Engineer: A histidine flanked by two acidic residues marks our site on TsaB, the dimerization subunit of the tRNA threonylcarbamoyltransferase complex from a Patescibacteria bacterium.

The target sequence is: MNCLFLDIASHEGTIALIGNEKVISKREVSTRVRDHELIPLVEECLEEAGWEYSDLTHLACVIGPGGFTSLRVAVSYSNTIIDQLEVEGVGVHLSDLHEARMCQDSESGIRNPDVLWLHATKRDLMFVRGFGEYEEIWREPTLISVDAFSQRIAAESRGFPLQWTGELLDSQKEALKELNLQEAELRSIEDILPKFVSGLTYVKKPLEPWYGRGF

The starting minibinder, 71 residues long, is: GRRRLDLEKLLIFIWKQLLDFVRDEKLAEELEKYMEKIREPLANSRDPEEGENLAREAFSKVIEALREEDR

The two are predicted to dock like this:
Amino acid sequence: MNCLFLDIASHEGTIALIGNEKVISKREVSTRVRDHELIPLVEECLEEAGWEYSDLTHLACVIGPGGFTSLRVAVSYSNTIIDQLEVEGVGVHLSDLHEARMCQDSESGIRNPDVLWLHATKRDLMFVRGFGEYEEIWREPTLISVDAFSQRIAAESRGFPLQWTGELLDSQKEALKELNLQEAELRSIEDILPKFVSGLTYVKKPLEPWYGRGF
Amino acid sequence: GRRRLDLEKLLIFIWKQLLDFVRDEKLAEELEKYMEKIREPLANSRDPEEGENLAREAFSKVIEALREEDR
């Protein structure tokens, strides 16, 4: 497997090449300002790895959530590579990537940690997904207002810090300040990517942006 | 060289994919007309930098169109 991983949707995204269970090269990416820099950055990664486009066998692309234009650029690039080079592709949801990064050293095959994945869409709106004990509340990414989330979590009355990961606006962090949210520890992207991308189910069909199911 | 041809081709193919995301048919027609206007200059360009600049301008136009639709 020679895999190209693309995330230009995150506030701090990553372009990486993965070969034989390790990250061979990578570039950090900031959103929106870098939409047209995607190709040069991939080419820098290829050159550093000593690869050509024809060496690619797989492509994993973050398809959301994120800025709509950045998602469309990433998906359009990915679909061009899949079609023109007959590369197998897969779309990645950010909450699945963060799930892989939040895994702690735990007993084999038991559970994810008790963490809330939160991702801003607008000032007063976000996606939430719950892991561990929160999974029964928010089994899959769910669009929710900041106020509704605050009310729902306040009803849980736990008396200890709530672990979270994802991306929130500063105004949202301030609005949620009384909930005593603590950022979960995440494994580095370099550590998790080789296993993460090798465990995905690839197909030879076009990818589509994930804008948010249910709206 | 090989790099110049690869970049131009990739930008044009990606541009075609991005055009499919433009929902306003009138705007999509304007973008298609723009591409038709630059097709001959791109094909006849002997300067690699000129060809690259034309392709980047086309790419920027469709990106800006998508950003406008997202507002």
């Amino acid at each position: 497997m020679n895999c190209l991983f693309l995330d230009i949707a995150s506030h701090e995204g990553t372009i990486a090449l993965i070969g034989n269970e390790k990250v061979i090269s990578k570039r950090e990416v900031s959103t929106r300002v870098r939409d047209h820099e995607l190709i040069p950055l991939v080419e820098e990664c290829l050159e550093e790895a000593g690869w050509e486009y024809s060496d690619l066998t797989h492509l994993a692309c973050v398809i959301g959530p994120g800025g709509f234009t950045s998602l469309r650029v990433a998906v359009s690039y990915s679909n061009t590579i899949i079609d023109q080079l007959e590369v197998e592709g897969v779309g990645v949801h950010l909450s699945d990537l963060h799930e892989a990064r939040m895994c702690q050293d735990s007993e084999s095959g038991i559970r994810n940690p008790d963490v809330l994945w939160l991702h801003a869409t607008k000032r007063d709106l976000m996606f939430v997904r719950g892991f561990g004990e929160y999974e029964e509340i928010w089994r899959e990414p769910t669009l929710i207002s900041v106020d509704a989330f605050s009310q729902r979590i306040a009803a849980e009355s736990r008396g200890f810090p709530l672990q979270w990961t994802g991306e929130l606006l500063d105004s949202q962090k301030e609005a949620l300040k009384e909930l005593n949210l603590q950022e979960a520890e995440l494994r580095s992207i370099e550590d998790i990517l080789p296993k993460f991308v090798s465990g995905l189910t690839y197909v030879k069909k076009p990818l589509e942006p994930w804008y948010g199911r249910g709206f | 060289g090989r790099r110049r041809l690869d970049l131009e081709k990739l930008l044009i193919f990606i541009w075609k994919q991005l055009l499919d995301f433009v929902r306003d048919e009138k705007l999509a027609e304007e973008l298609e007309k723009y591409m038709e206007k630059i097709r001959e200059p791109l094909a006849n360009s002997r300067d690699p930098e000129e060809g690259e600049n034309l392709a980047r301008e086309a790419f920027s136009k469709v990106i800006e169109a998508l950003r406008e639709e997202d507002r």

How do they meet?

Analyst: Everything said here about binding, structures and outcomes alike, comes from computational prediction rather than measurement. The binder's first helix lays L10, L11, F13, I14, Q17, L18 and F21 across a target surface that includes I39, Y53 and the helix running through R72, S76, T80 and Q84. From the binder's third helix, I63 meets that histidine, H36, while R67 and D70 form salt bridges with target D35 and R72, respectively.

Engineer: Call the best design so far the incumbent, with each variant built on it and compared with it. What does F13K/R67N do?

Analyst: The prediction is essentially unchanged, so the starting design stays. Lysine lies against target T80 and Q84 as phenylalanine did. Asparagine keeps the contact with target T69 but gives up the D35 salt bridge, which suggests that bridge is dispensable.

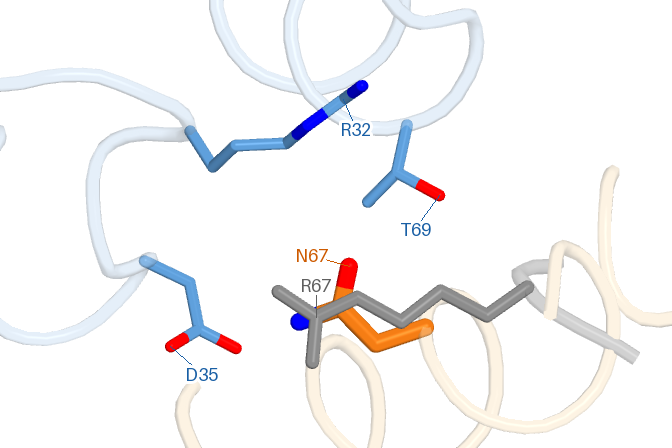
R67N beside target R32, D35 and T69, with the old side chain gray, the new one orange and target residues blue. In every panel, a dashed line is a polar contact in that particular model; the text follows the consensus of the predictions, so the two can differ.

Engineer: And F21D/R67S?

Analyst: That is a predicted loss, and it is dropped. The original residues touch target R72, D35 and T69, but the variant cannot be placed reliably. Since position 67 has just tolerated losing its arginine, replacing the ring with a small acid is the likelier cause, though the pair doesn't isolate it.

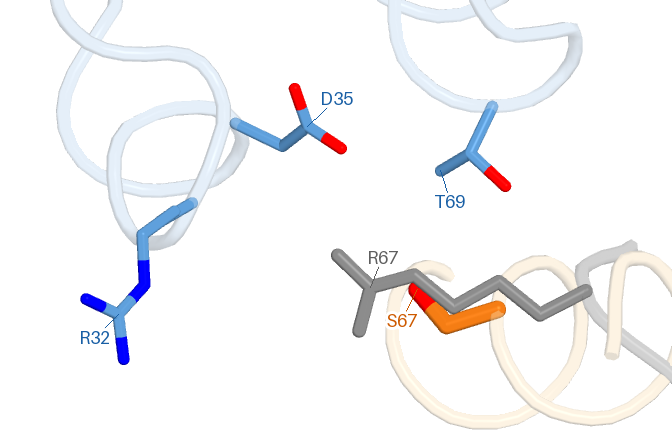
R67S with target R32, D35 and T69.

Engineer: What about L11W/I63V?

Analyst: A predicted gain makes this the incumbent. Tryptophan takes over leucine's contact with target I39. In the third helix, isoleucine's packing against target D35, H36 and V73 gives way to valine's light brush with D35, T69 and V73. Binder R56 also gains a salt bridge to target E37. The helices may settle differently, but neither substitution can take sole credit.

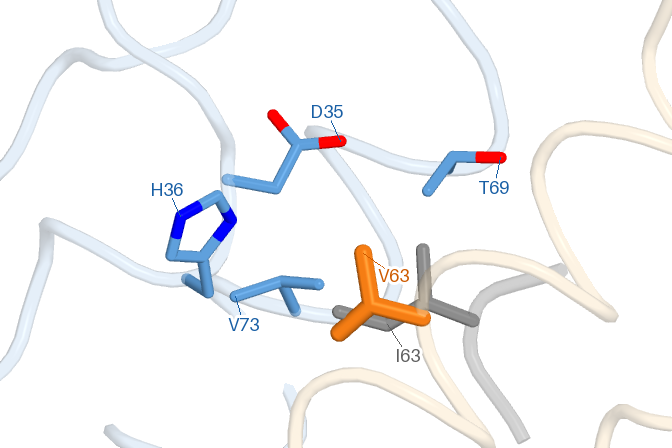
I63V among target D35, H36, T69 and V73.

Engineer: How does L5K/D70N fare?

Analyst: It brings a predicted loss and is set aside. In the binder's opening loop, leucine rests on target Y53, whereas lysine finds no lasting partner. Asparagine still touches target F68, but hydrogen-bonds to T69 without aspartate's bond to its backbone. Binder Q17 also loses its hydrogen bond to target T80. Either the lost hydrophobic contact or the lost negative charge could matter.

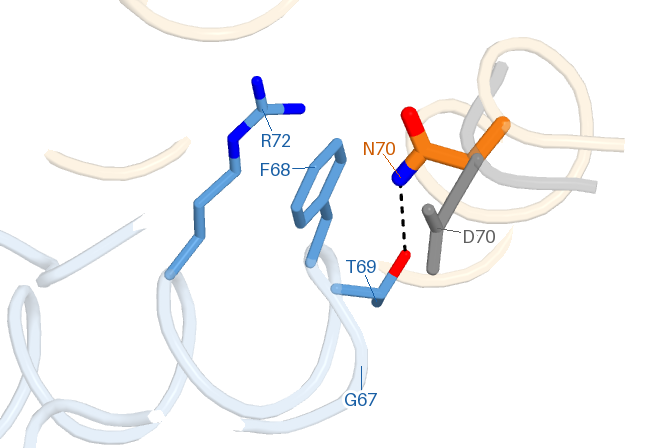
D70N near target G67, F68, T69 and R72.

Engineer: What happens with W11V/F21Q?

Analyst: It comes out about level, and the incumbent stands. Valine only grazes target I39, while glutamine keeps phenylalanine's contact with R72. Binder R56 switches its salt bridge from target E37 to E43. Apparently neither position strictly needs a ring.

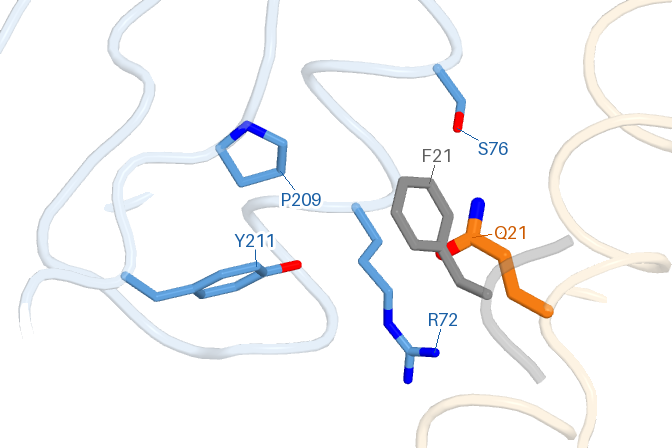
F21Q with target R72, S76, P209 and Y211.

Engineer: And G1L/E64D?

Analyst: This pair gives a predicted gain, and both carry forward. Position 1 has no stable target contact before or after. Neither does glutamate at 64, but aspartate there hydrogen-bonds to target H36. The shorter side chain plausibly holds its carboxylate better against the histidine, although a contribution from G1L cannot be excluded.

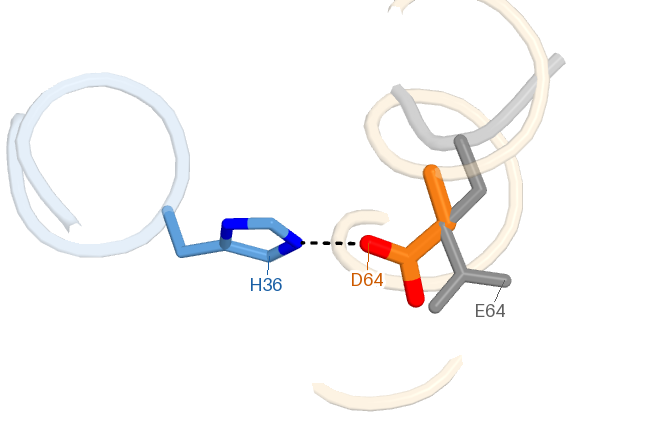
E64D beside target H36.

Engineer: What does L18F do alone?

Analyst: The predicted loss is large, so leucine stays. It nestles against target R72, V73 and S76, whereas the phenylalanine variant has no dependable bound arrangement. The likely reading is that this spot cannot accommodate a bigger, rigid ring.

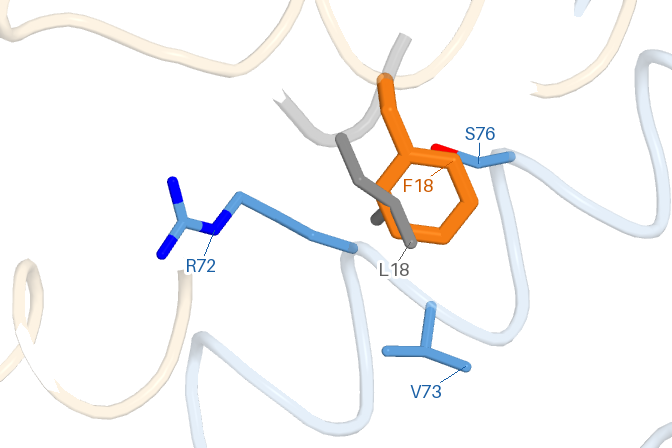
L18F with target R72, V73 and S76.

Engineer: And S60N, in the third helix?

Analyst: It yields a predicted gain and joins the incumbent. Serine hardly reaches target H36, while asparagine sits against it, even as binder I14 loses contact with target T80. The substitution earns the credit here, probably because its larger amide side chain covers more of the histidine.

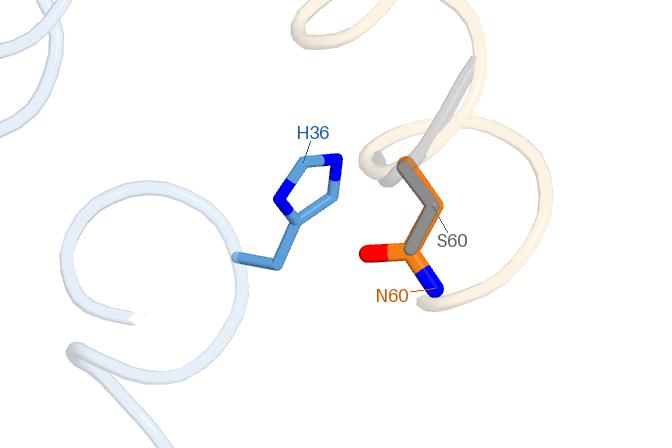
S60N next to target H36.

Engineer: How about L10A/Q17R?

Analyst: The result is a predicted loss, so neither is kept. Leucine touches target I39, Y77 and T80, while alanine merely skims T80. Arginine keeps glutamine's hydrogen bond to target T80, loses the one to the S76 backbone, and adds N79 packing and a D83 salt bridge. Binder L7, W11 and F13 lose contacts, though others gain some. The new charge pair may not repay the lost packing in this setting.

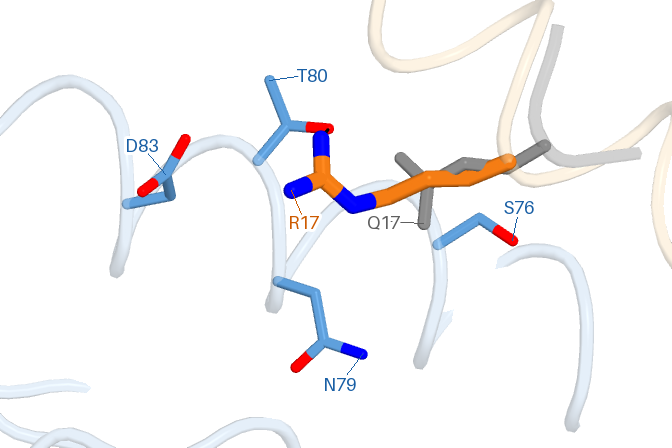
Q17R with target S76, N79, T80 and D83.

Engineer: What comes of W11F/I14T?

Analyst: A predicted gain, and both are adopted. Phenylalanine retains target I39 but not tryptophan's contact with P40. Threonine keeps target S76 and Y77, lets go of I39, and hydrogen-bonds to T80. Binder F59 now reaches target I39, and binder V63 packs against target V73. Smaller side chains may let neighbors settle closer, but the two effects aren't separated.

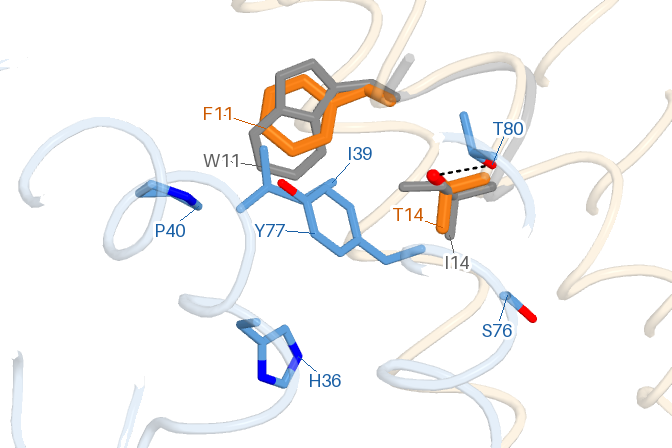
I14T and W11F amid target H36, I39, P40, S76, Y77 and T80.

Engineer: And Q17I/F21Y?

Analyst: There is no clear predicted change, so the incumbent holds. Isoleucine still touches target S76 but cannot make glutamine's hydrogen bond to T80. Tyrosine leans on target R72 just as phenylalanine does, with no new bond from its hydroxyl.

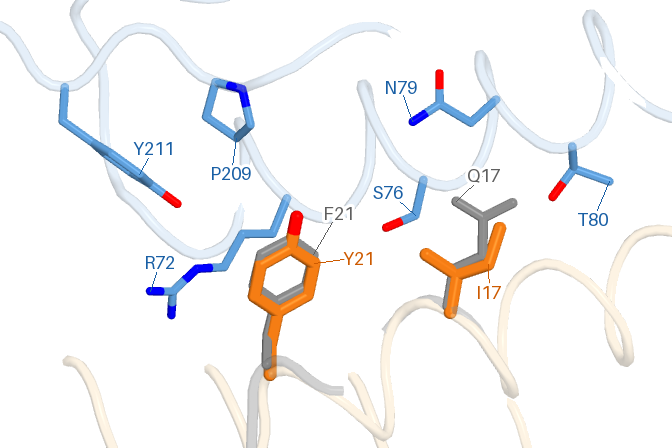
F21Y and Q17I with target R72, S76, N79, T80, P209 and Y211.

Engineer: What about F11Y/R67G?

Analyst: That is roughly a tie, and it isn't taken up. Tyrosine preserves the contact with target I39. Glycine forfeits the salt bridge to target D35 and most of the contact with T69, again suggesting that the arginine contributes little.

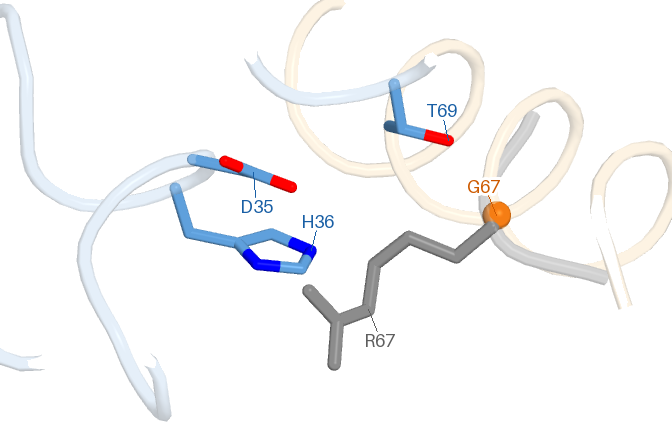
R67G near target D35, H36 and T69.

Engineer: How does T14I/F21W compare?

Analyst: About evenly, leaving the incumbent in place. Isoleucine trades the hydrogen bond to target T80 for packing against I39, and tryptophan reaches target P209 as well as R72. Threonine's bond therefore looks replaceable, though the larger ring could be masking a cost.

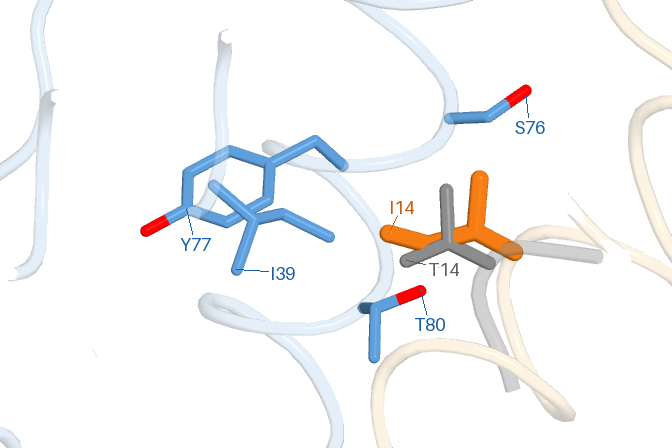
T14I among target I39, S76, Y77 and T80.

Engineer: And R3I/F13L?

Analyst: The prediction hardly moves, and neither is retained. The loop arginine only brushes target Q84 and L85, and isoleucine brushes Q84. At position 13, leucine covers target T80 and Q84, as phenylalanine and lysine do.

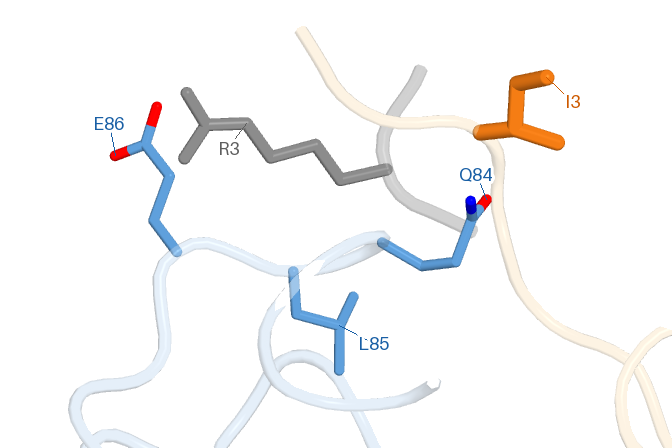
R3I beside target Q84, L85 and E86.

Engineer: What does L10A/Q17R do on the present incumbent?

Analyst: This time it is a predicted gain, and both are kept. Arginine again reaches target N79 and pairs with D83, now packing against T80 without glutamine's hydrogen bond. Alanine loosens leucine's contacts with target Y53 and Y77, but binder L5 picks up Y53 and T80. The two backgrounds differ only by W11F/I14T, after which binder L10 no longer packs against target I39 or T80. That may make the leucine cheaper to give up.

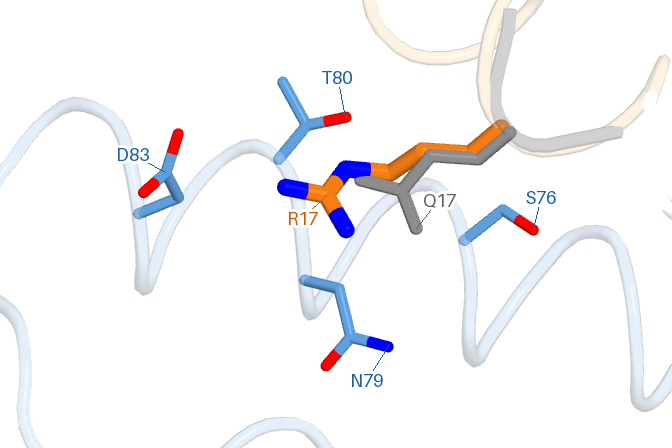
Q17R alongside target S76, N79, T80 and D83.

Engineer: Which design is best overall?

Analyst: That variant is, with a large predicted gain over the start and a confidently modelled interface. It carries G1L/L10A/L11F/I14T/Q17R/S60N/I63V/E64D.

Its sequence is: LRRRLDLEKAFIFTWKRLLDFVRDEKLAEELEKYMEKIREPLANSRDPEEGENLAREAFNKVVDALREEDR

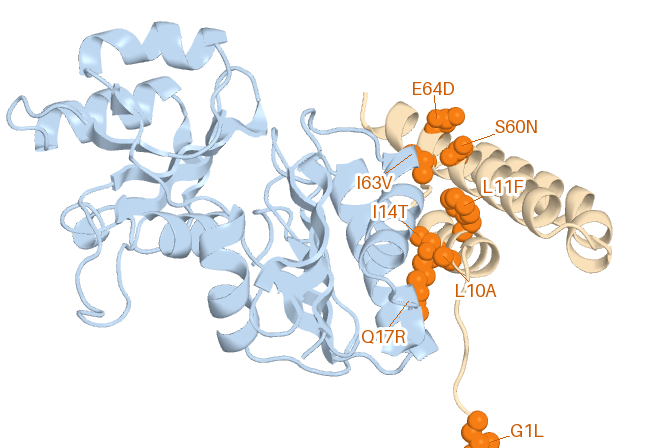
The final complex, with the target pale blue, the binder pale orange and side chains that differ from the start as orange spheres.

Engineer: So what does this target want from a binder?

Analyst: On the binder's first helix, the predictions favor leucine at 18 against target R72, V73 and S76, and an uncharged side chain at 21 long enough to lie along R72. They favor phenylalanine at 11 over target I39, together with threonine at 14 bonding to target T80. With that pair present, arginine at 17 reaching target D83 is favored alongside alanine at 10, while the loop leucine at 5 covers target Y53 and its neighbors.

On the third helix, they favor compact side chains around target H36: asparagine at 60, valine at 63 and aspartate at 64, with only the asparagine tested alone. Aspartate at 70 holds target T69 and R72. Binder positions 13 and 67 appear permissive.

The predictions argue most strongly against phenylalanine at 18. Aspartate at 21, lysine at 5 and asparagine at 70 are also suspect, though each comes from a paired substitution. Nor do they reward a salt bridge automatically: the one to target D35 appears expendable, and the one from position 17 to target D83 accompanies a predicted gain only once the surrounding packing has changed.